# Reading side-chain swaps in a minibinder against a DUF2190 family protein

The target is a DUF2190 family protein from uncultured Desulfovibrio sp.

Target sequence: MQNFVREGRCIDYTPTADVLGGDIVVFPGMIAIASTDIPAGETGACEVNGVYELPKAAEAIAQGTRVYISETVDNNVTTHTATATAGPIYAGIAWETAAQDDAVVEVKINFGAPVAAKAGA

Starting binder sequence: SERQKRLVNRFRMNLERLLKMINIYKANVASGKASPKRLRKMLRAIRRQLRRVLRILRRMIRAGVFNSSQ

A model of the two together, with the target as the first chain:
Amino acid sequence: MQNFVREGRCIDYTPTADVLGGDIVVFPGMIAIASTDIPAGETGACEVNGVYELPKAAEAIAQGTRVYISETVDNNVTTHTATATAGPIYAGIAWETAAQDDAVVEVKINFGAPVAAKAGA
Amino acid sequence: SERQKRLVNRFRMNLERLLKMINIYKANVASGKASPKRLRKMLRAIRRQLRRVLRILRRMIRAGVFNSSQ
Repeated sequence: MQNFVREGRCIDYTPTADVLGGDIVVFPGMIAIASTDIPAGETGACEVNGVYELPKAAEAIAQGTRVYISETVDNNVTTHTATATAGPIYAGIAWETAAQDDAVVEVKINFGAPVAAKAGA
Repeated sequence: SERQKRLVNRFRMNLERLLKMINIYKANVASGKASPKRLRKMLRAIRRQLRRVLRILRRMIRAGVFNSSQ
């Protein structure tokens, strides 16, 4: 196709505060995972596809469940936690069942549909 | 500094998370009910969290958190 540009596995991101590799980064319509440490004001790559281990809330999450990100801010530190409870930040689909006391859930990020919305995404 | 305060808070939160993960692992070992596969998965997650804690500690050292300035 004439309009193909690239596969889009990564997106560039310039944070306002230091980002560590593996951090969840929230964009207006998706999430990403920082590929490396990215100092504030510098540009680094973030992954937008794939299956990633995300920190999980204390709840069981069955394979195939829609996963969202809960944000908690404490002393200017934002913590991102994967949850099955629907919210404004969609993460993707749980790729494997995670037990209640598992610390992480494997999520295929930005995969699937966050909400059955009529007007689209 | 604000950057130093954020690093200290990140360290505390991540260390608490690591300790909780270790306690859950120990409980699963003691019960004898967890499969070897599940225990290996827990250990992998603990190792990743430990590496994350150590990265934060390294950043704190570089940022001067442990210098005399407070």

All structures here are computed, and every verdict on binding comes from those models, not from measurement.

## Trial 1: p.Glu2Met and p.Arg38Leu

Binder Glu2 hydrogen-bonds to target Asn76, while binder Arg38 forms salt bridges with target Asp101 and Asp102. What happens when they become methionine and leucine?

Prediction: The pair is expected to hurt, so the starting design remains the running best. Met2 only grazes target Asn76, and Leu38 hardly reaches Asp102. Greasy side chains may suit these polar loops poorly, though neither swap is tested alone.

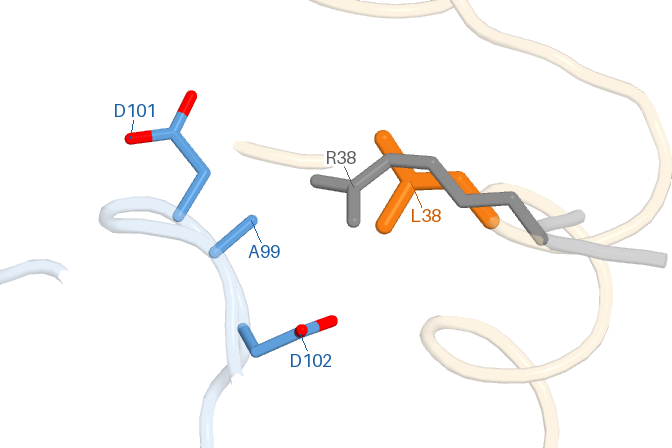
The p.Arg38Leu swap near target Ala99, Asp101 and Asp102, with the old side chain gray, the new one orange and target residues blue. Dashes in these pictures mark polar contacts in a single prediction; the description keeps to bonds found in a majority of the models.

## Trial 2: p.Arg52Glu

On the binder's second helix, Arg52 makes a salt bridge with target Asp23. How does the design respond to glutamate here?

Prediction: Reversing the charge is expected to hurt, and the swap is dropped. The model no longer settles on a reliable bound arrangement. A likely reason is repulsion between the new carboxylate and that of Asp23.

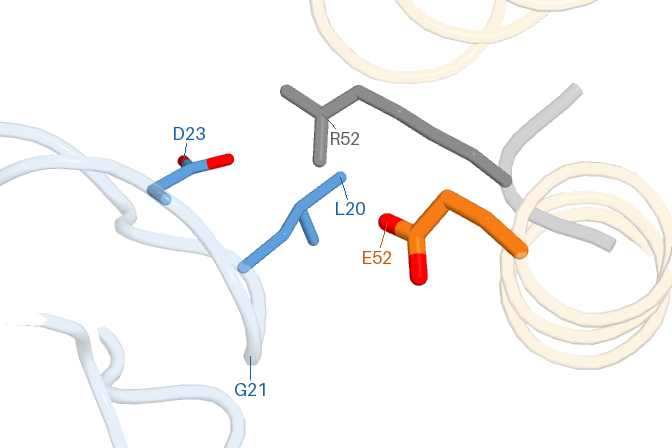
The p.Arg52Glu swap beside target Leu20, Gly21 and Asp23.

## Trial 3: p.Asn9Tyr

Asn9, on the binder's first helix, rests against target Asn75 and hydrogen-bonds to its backbone. What does tyrosine do in its place?

Prediction: Little change is expected, so Asn9 stays. Tyr9 hydrogen-bonds to target Asp74 and lies against Asp74, Asn75 and Val77. Meanwhile, binder Met13 leaves target Val77, and binder Arg17 loses its bond to the backbone of target Ala103. Gains and losses may cancel.

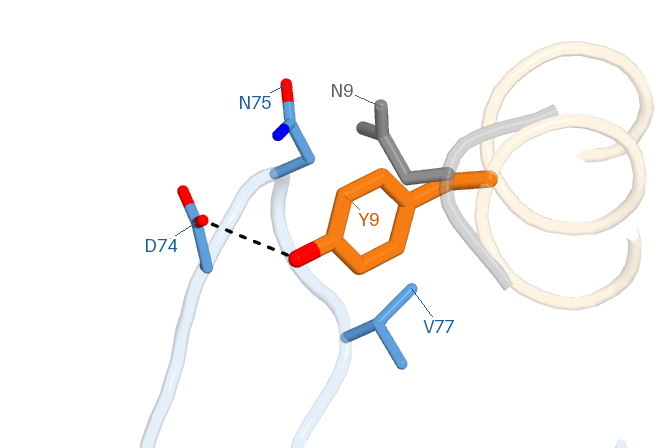
The p.Asn9Tyr swap with target Asp74, Asn75 and Val77.

## Trial 4: p.Arg6Phe and p.Lys41His

Binder Arg6 leans on target Asn76, and binder Lys41 pairs with target Glu96. How do phenylalanine and histidine compare?

Prediction: Together they are expected to hurt, and neither is kept. Phe6 contacts target Asp18 and Leu20, while His41 trades the salt bridge for contact with target Glu106. Binder Glu2 and Asn9 lose their hydrogen bonds, and binder Arg10 leaves target Val77. The lost polar contacts may explain the result, but the blame cannot be divided.

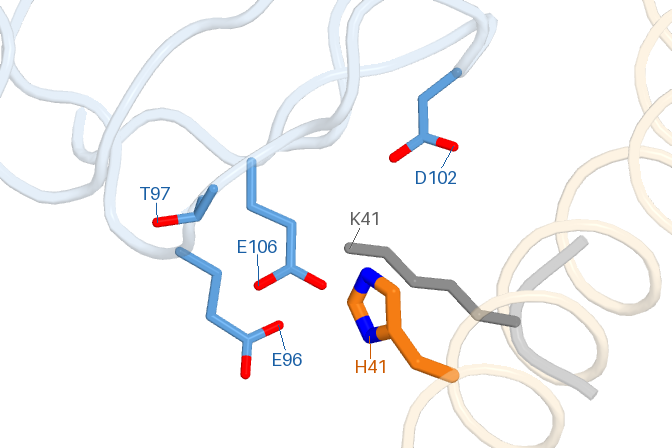
The p.Lys41His swap among target Glu96, Thr97, Asp102 and Glu106.

## Trial 5: p.Arg3Ser and p.Ile56Lys

Binder Arg3 forms a salt bridge with target Asp18, and binder Ile56 sits against target Leu20. What follows from putting serine and lysine there?

Prediction: These swaps are expected to hurt and are discarded. The binder's placement becomes too uncertain to read new contacts. Serine cannot make a salt bridge, and lysine would bring charge to a hydrophobic contact, so either could be responsible.

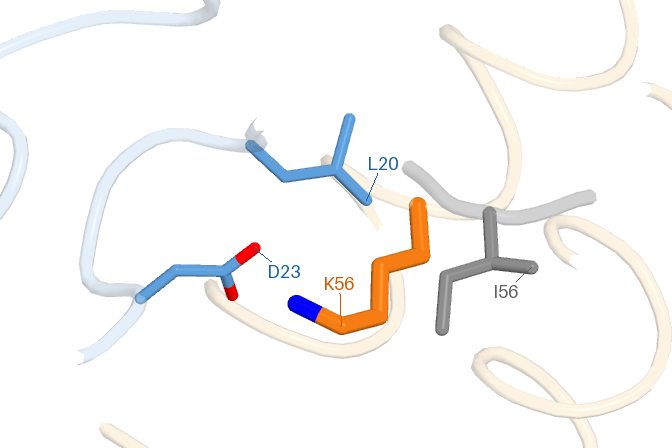
The p.Ile56Lys swap near target Leu20 and Asp23.

## Trial 6: p.Met13Ile

Met13, on the binder's first helix, lies against target Asp74 and Val77. Does it matter if isoleucine takes over?

Prediction: Isoleucine is expected to help, and this design becomes the running best. Ile13 touches the same target residues, while binder Glu2 loses its hydrogen bond to target Asn76, so the contacts do not explain the gain. Perhaps the stiffer, branched side chain gives up less freedom on binding.

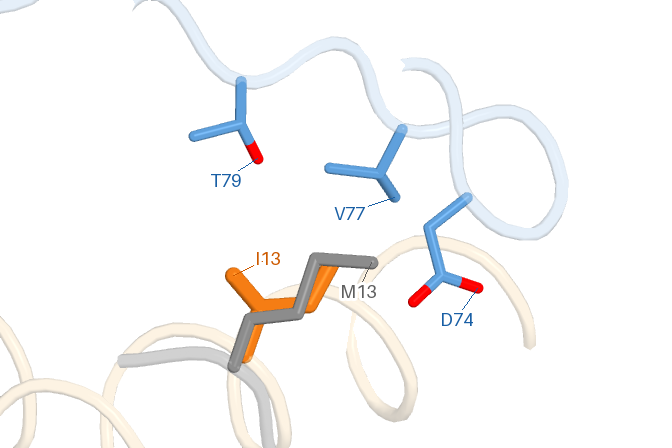
The p.Met13Ile swap with target Asp74, Val77 and Thr79.

## Trial 7: p.Arg10Lys and p.Arg59Ile

In the running best, binder Arg10 and Arg59 both touch target Leu20. Arg10 also hydrogen-bonds to the backbone of target Asp18, and Arg59 forms a salt bridge with target Asp37. What if they become lysine and isoleucine?

Prediction: The combination is expected to help, and both swaps carry forward. Lys10 pairs with target Asp23 and lies along Leu20 and Val77, whereas Ile59 only brushes target Asp18, Leu20 and Asp37. Binder Leu7 also meets Asp18. The new salt bridge may outweigh the lost one, though neither swap is isolated.

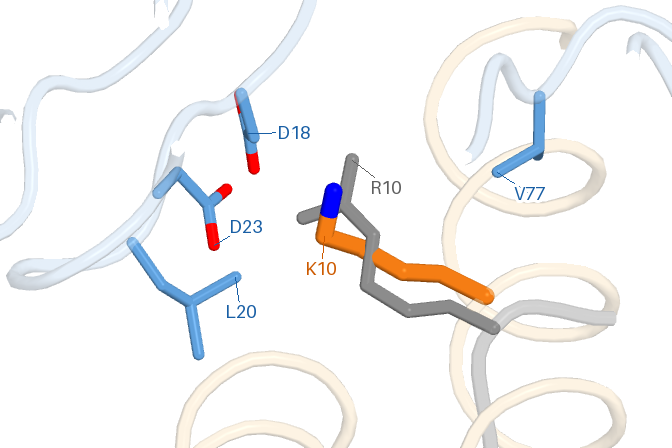
The p.Arg10Lys swap among target Asp18, Leu20, Asp23 and Val77.

## Trial 8: p.Arg48Lys

Binder Arg48 makes a salt bridge with Glu53 on a target strand. How does lysine, with the same charge, fare?

Prediction: This swap is expected to help and joins the running best. Lys48 makes the same salt bridge, leaving the gain unexplained by contacts. Arginine's bulkier tip may simply fit less comfortably here.

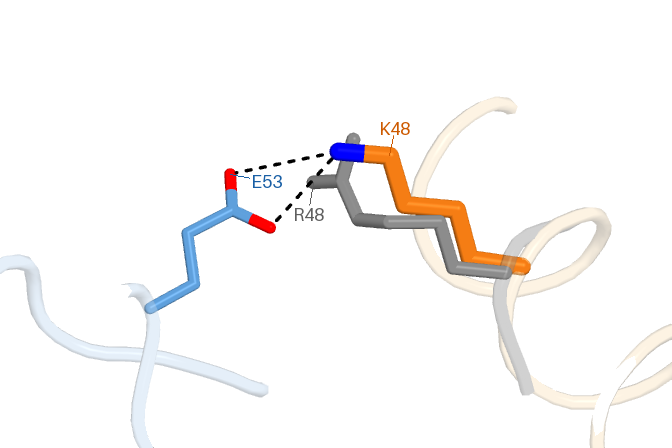
The p.Arg48Lys swap opposite target Glu53.

## Trial 9: p.Glu2Tyr

Binder Glu2 now only skims target Asn76. What difference does a tyrosine ring make?

Prediction: It is expected to make almost none, and Glu2 stays. Tyr2 touches Asn76 just as lightly, although binder Arg6 gains a hydrogen bond to that residue's backbone. Position 2 probably lies too near the rim to contribute much.

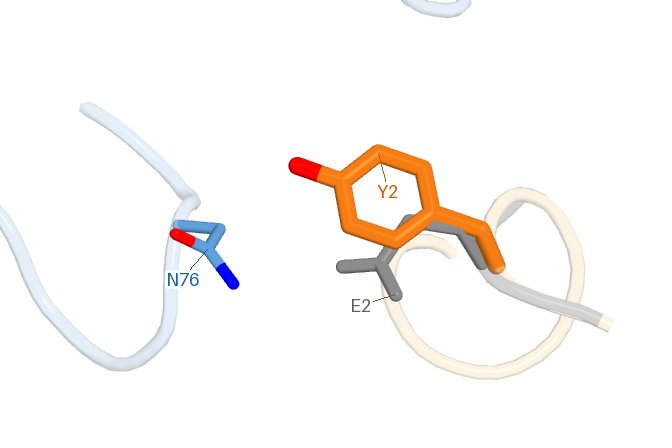
The p.Glu2Tyr swap beside target Asn76.

## Trial 10: p.Arg17Val

Binder Arg17 rests on target Pro55 and hydrogen-bonds to the backbone of target Ala103. What comes of shortening it to valine?

Prediction: Valine is expected neither to help nor to hurt, and the running best keeps Arg17. Val17 has no lasting contact with the target. The arginine's contacts may only just repay the cost of holding a long side chain still.

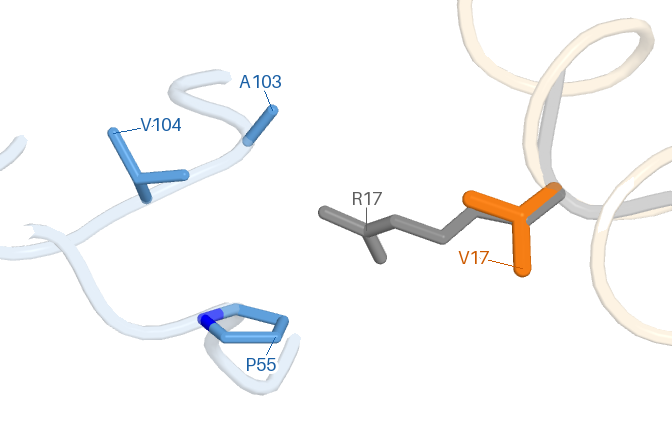
The p.Arg17Val swap with target Pro55, Ala103 and Val104.

## Trial 11: p.Ile13Met

Binder Ile13 contacts target Asp74 and Val77. With other positions now changed, what does restoring methionine do?

Prediction: Going back is expected to hurt, so Ile13 remains. Methionine again reaches the same target residues. The comparison favors isoleucine in both directions, suggesting that shape or rigidity matters even when the partners are identical.

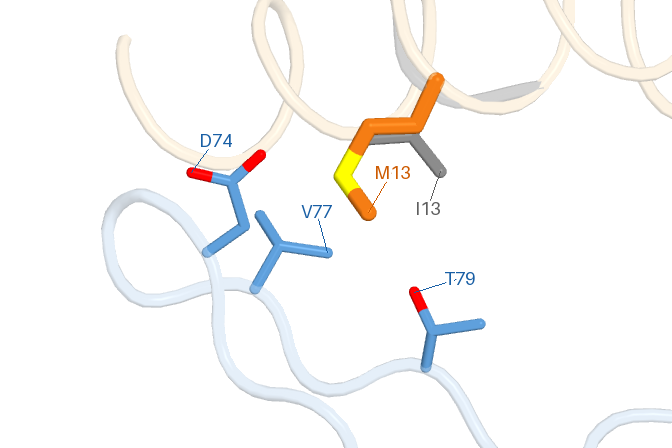
The p.Ile13Met swap near target Asp74, Val77 and Thr79.

## Trial 12: p.Arg38Asn and p.Lys48Gly

Binder Arg38 and Lys48 form salt bridges with target Asp102 and Glu53, respectively. How does the design fare with asparagine and glycine instead?

Prediction: Binding is expected to stay about level, and the swaps are not adopted. Neither new residue holds on to the target, though binder Lys41 gains contact with target Asp102. These bridges may be worth little, as is common when water competes for charges, or the two swaps may offset each other.

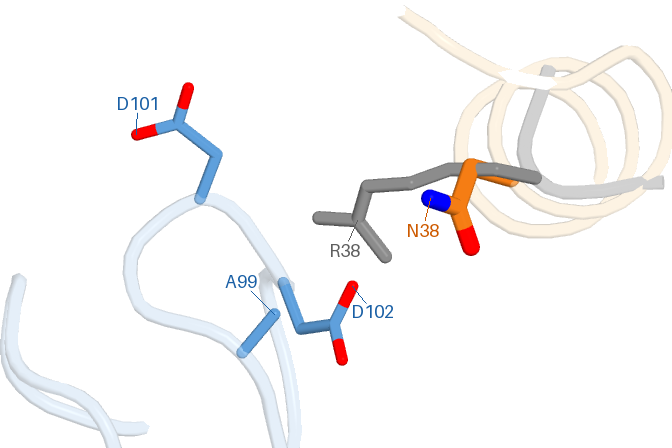
The p.Arg38Asn swap beside target Ala99, Asp101 and Asp102.

## Trial 13: p.Arg6Tyr and p.Arg52Tyr

Binder Arg6 touches target Asn76, while binder Arg52 lies on target Leu20 and pairs with Asp23. What happens with tyrosine at both positions?

Prediction: The tyrosines are expected to help, and both enter the running best. Tyr6 spreads across target Ala17, Asp18, Asn76 and Val77 and hydrogen-bonds to the Asp18 backbone. Tyr52 presses on target Leu20 and Asp23, hydrogen-bonding to the latter. Binder Lys10 and Ile56 leave Leu20, and binder Arg17 leaves target Pro55. Broad ring packing plausibly outweighs these losses, with the credit belonging to the pair.

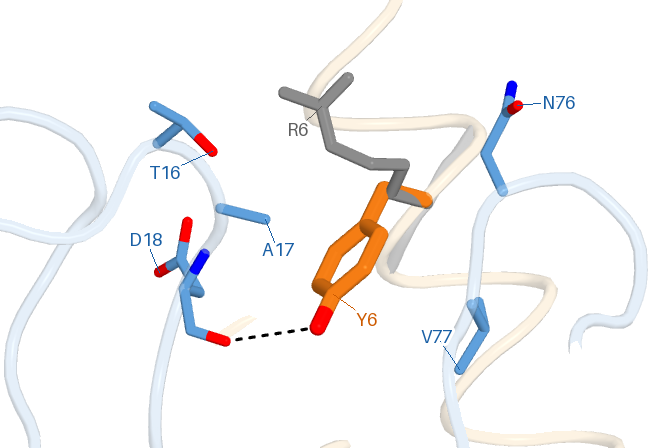
The p.Arg6Tyr swap among target Thr16, Ala17, Asp18, Asn76 and Val77.

## Trial 14: p.Ala45Gln and p.Ile59His

Binder Ala45 scarcely reaches target Ala103, and binder Ile59 now rests on target Leu20. What do glutamine and histidine bring?

Prediction: No real change is expected, so the running best stands. Gln45 hydrogen-bonds to target Glu53 and touches Ala103 and Val104. His59 contacts target Leu20 and hydrogen-bonds to Asp37. Binder Asn9 gains a bond to target Asn76, while binder Leu7 leaves target Asp18. The new hydrogen bonds may merely replace bonds to water.

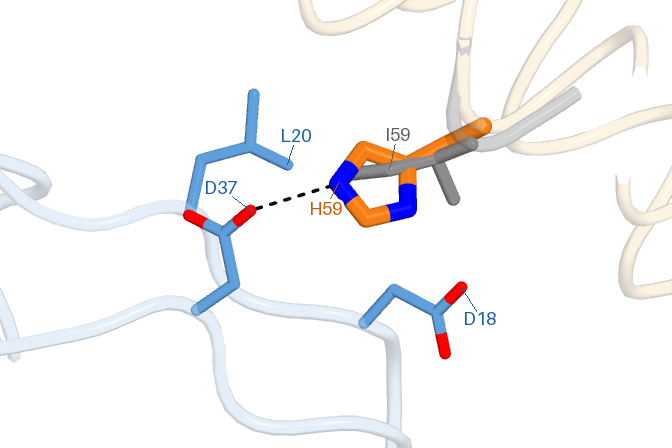
The p.Ile59His swap with target Asp18, Leu20 and Asp37.

## Trial 15: p.Ile13Met and p.Arg55Tyr

Binder Ile13 sits against target Asp74 and Val77. Binder Arg55 touches target Leu20, hydrogen-bonds to the Gly21 backbone and forms a salt bridge with Asp37. What results from methionine at 13 and tyrosine at 55?

Prediction: This pair is expected to hurt severely and is rejected. Met13 keeps the same neighbors. Tyr55 contacts target Leu20 and hydrogen-bonds to Asp37, but the salt bridge and backbone bond are gone. Elsewhere, binder Tyr6, Leu7 and Tyr52 lose some packing, while Lys10 and Arg17 regain some. Methionine alone is unfavorable in trial 11, and the larger drop here suggests, without proving, that replacing Arg55 adds to the cost.

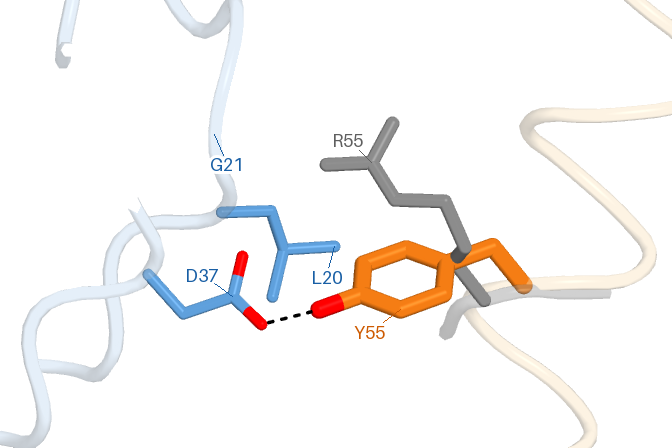
The p.Arg55Tyr swap near target Leu20, Gly21 and Asp37.

## Trial 16: p.Tyr6Phe

Binder Tyr6 covers target Ala17, Asp18, Asn76 and Val77 and hydrogen-bonds to the Asp18 backbone. What is the effect of phenylalanine, which lacks the hydroxyl?

Prediction: The swap is expected to be roughly neutral, and Tyr6 is retained. Phe6 covers the same residues without the hydrogen bond. Binder Asn9 gains a bond to target Asn76, and binder Lys10 leaves target Val77. The ring probably matters more than its hydroxyl.

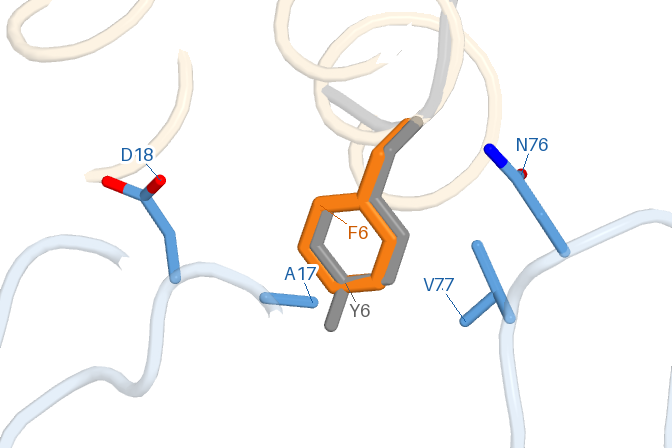
The p.Tyr6Phe swap with target Ala17, Asp18, Asn76 and Val77.

## The final design and what the target wants

The overall best design comes from trial 13 and is predicted to bind far better than the start, with a confidently modelled interface. It carries p.Arg6Tyr, p.Arg10Lys, p.Met13Ile, p.Arg48Lys, p.Arg52Tyr and p.Arg59Ile.

Final binder sequence: SERQKYLVNKFRINLERLLKMINIYKANVASGKASPKRLRKMLRAIRKQLRYVLRILRIMIRAGVFNSSQ

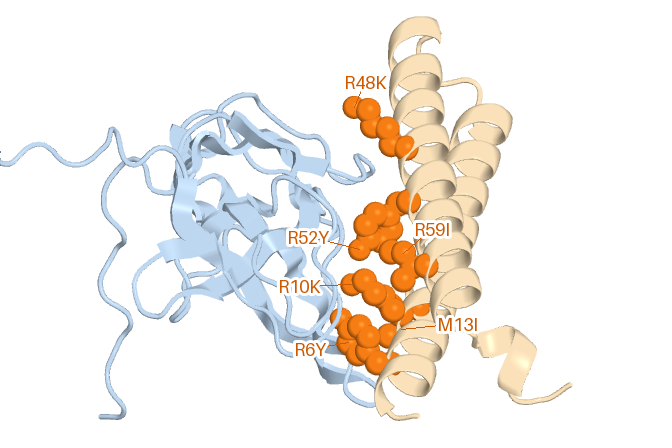
The whole final complex, with the target pale blue, the binder pale orange and side chains that differ from the start as orange spheres.

The predictions favor a binder that covers target Leu20 and Val77 while offering positive charges or hydrogen bonds to the surrounding aspartates. On the binder's first helix, that means an aromatic ring at 6, lysine at 10 facing target Asp23, and isoleucine over methionine at 13. On the second, it means lysine over arginine at 48, tyrosine at 52 and arginine at 55 reaching target Gly21 and Asp37, with isoleucine or histidine tolerated at 59. Among the retained swaps, only those at 13 and 48 are shown to help the prediction on their own.

The models argue against a negative charge at binder position 52 and, less directly, against giving up Arg3 and Ile56 together or pairing Met2 with Leu38. Binder Arg17 and the salt bridges from 38 and 48 appear dispensable, and extra hydrogen bonds from 9, 45 or 59 bring no clear predicted gain. What the predictions seem to favor most is well-fitted packing and compatible charge around target Leu20, Asp23 and Val77.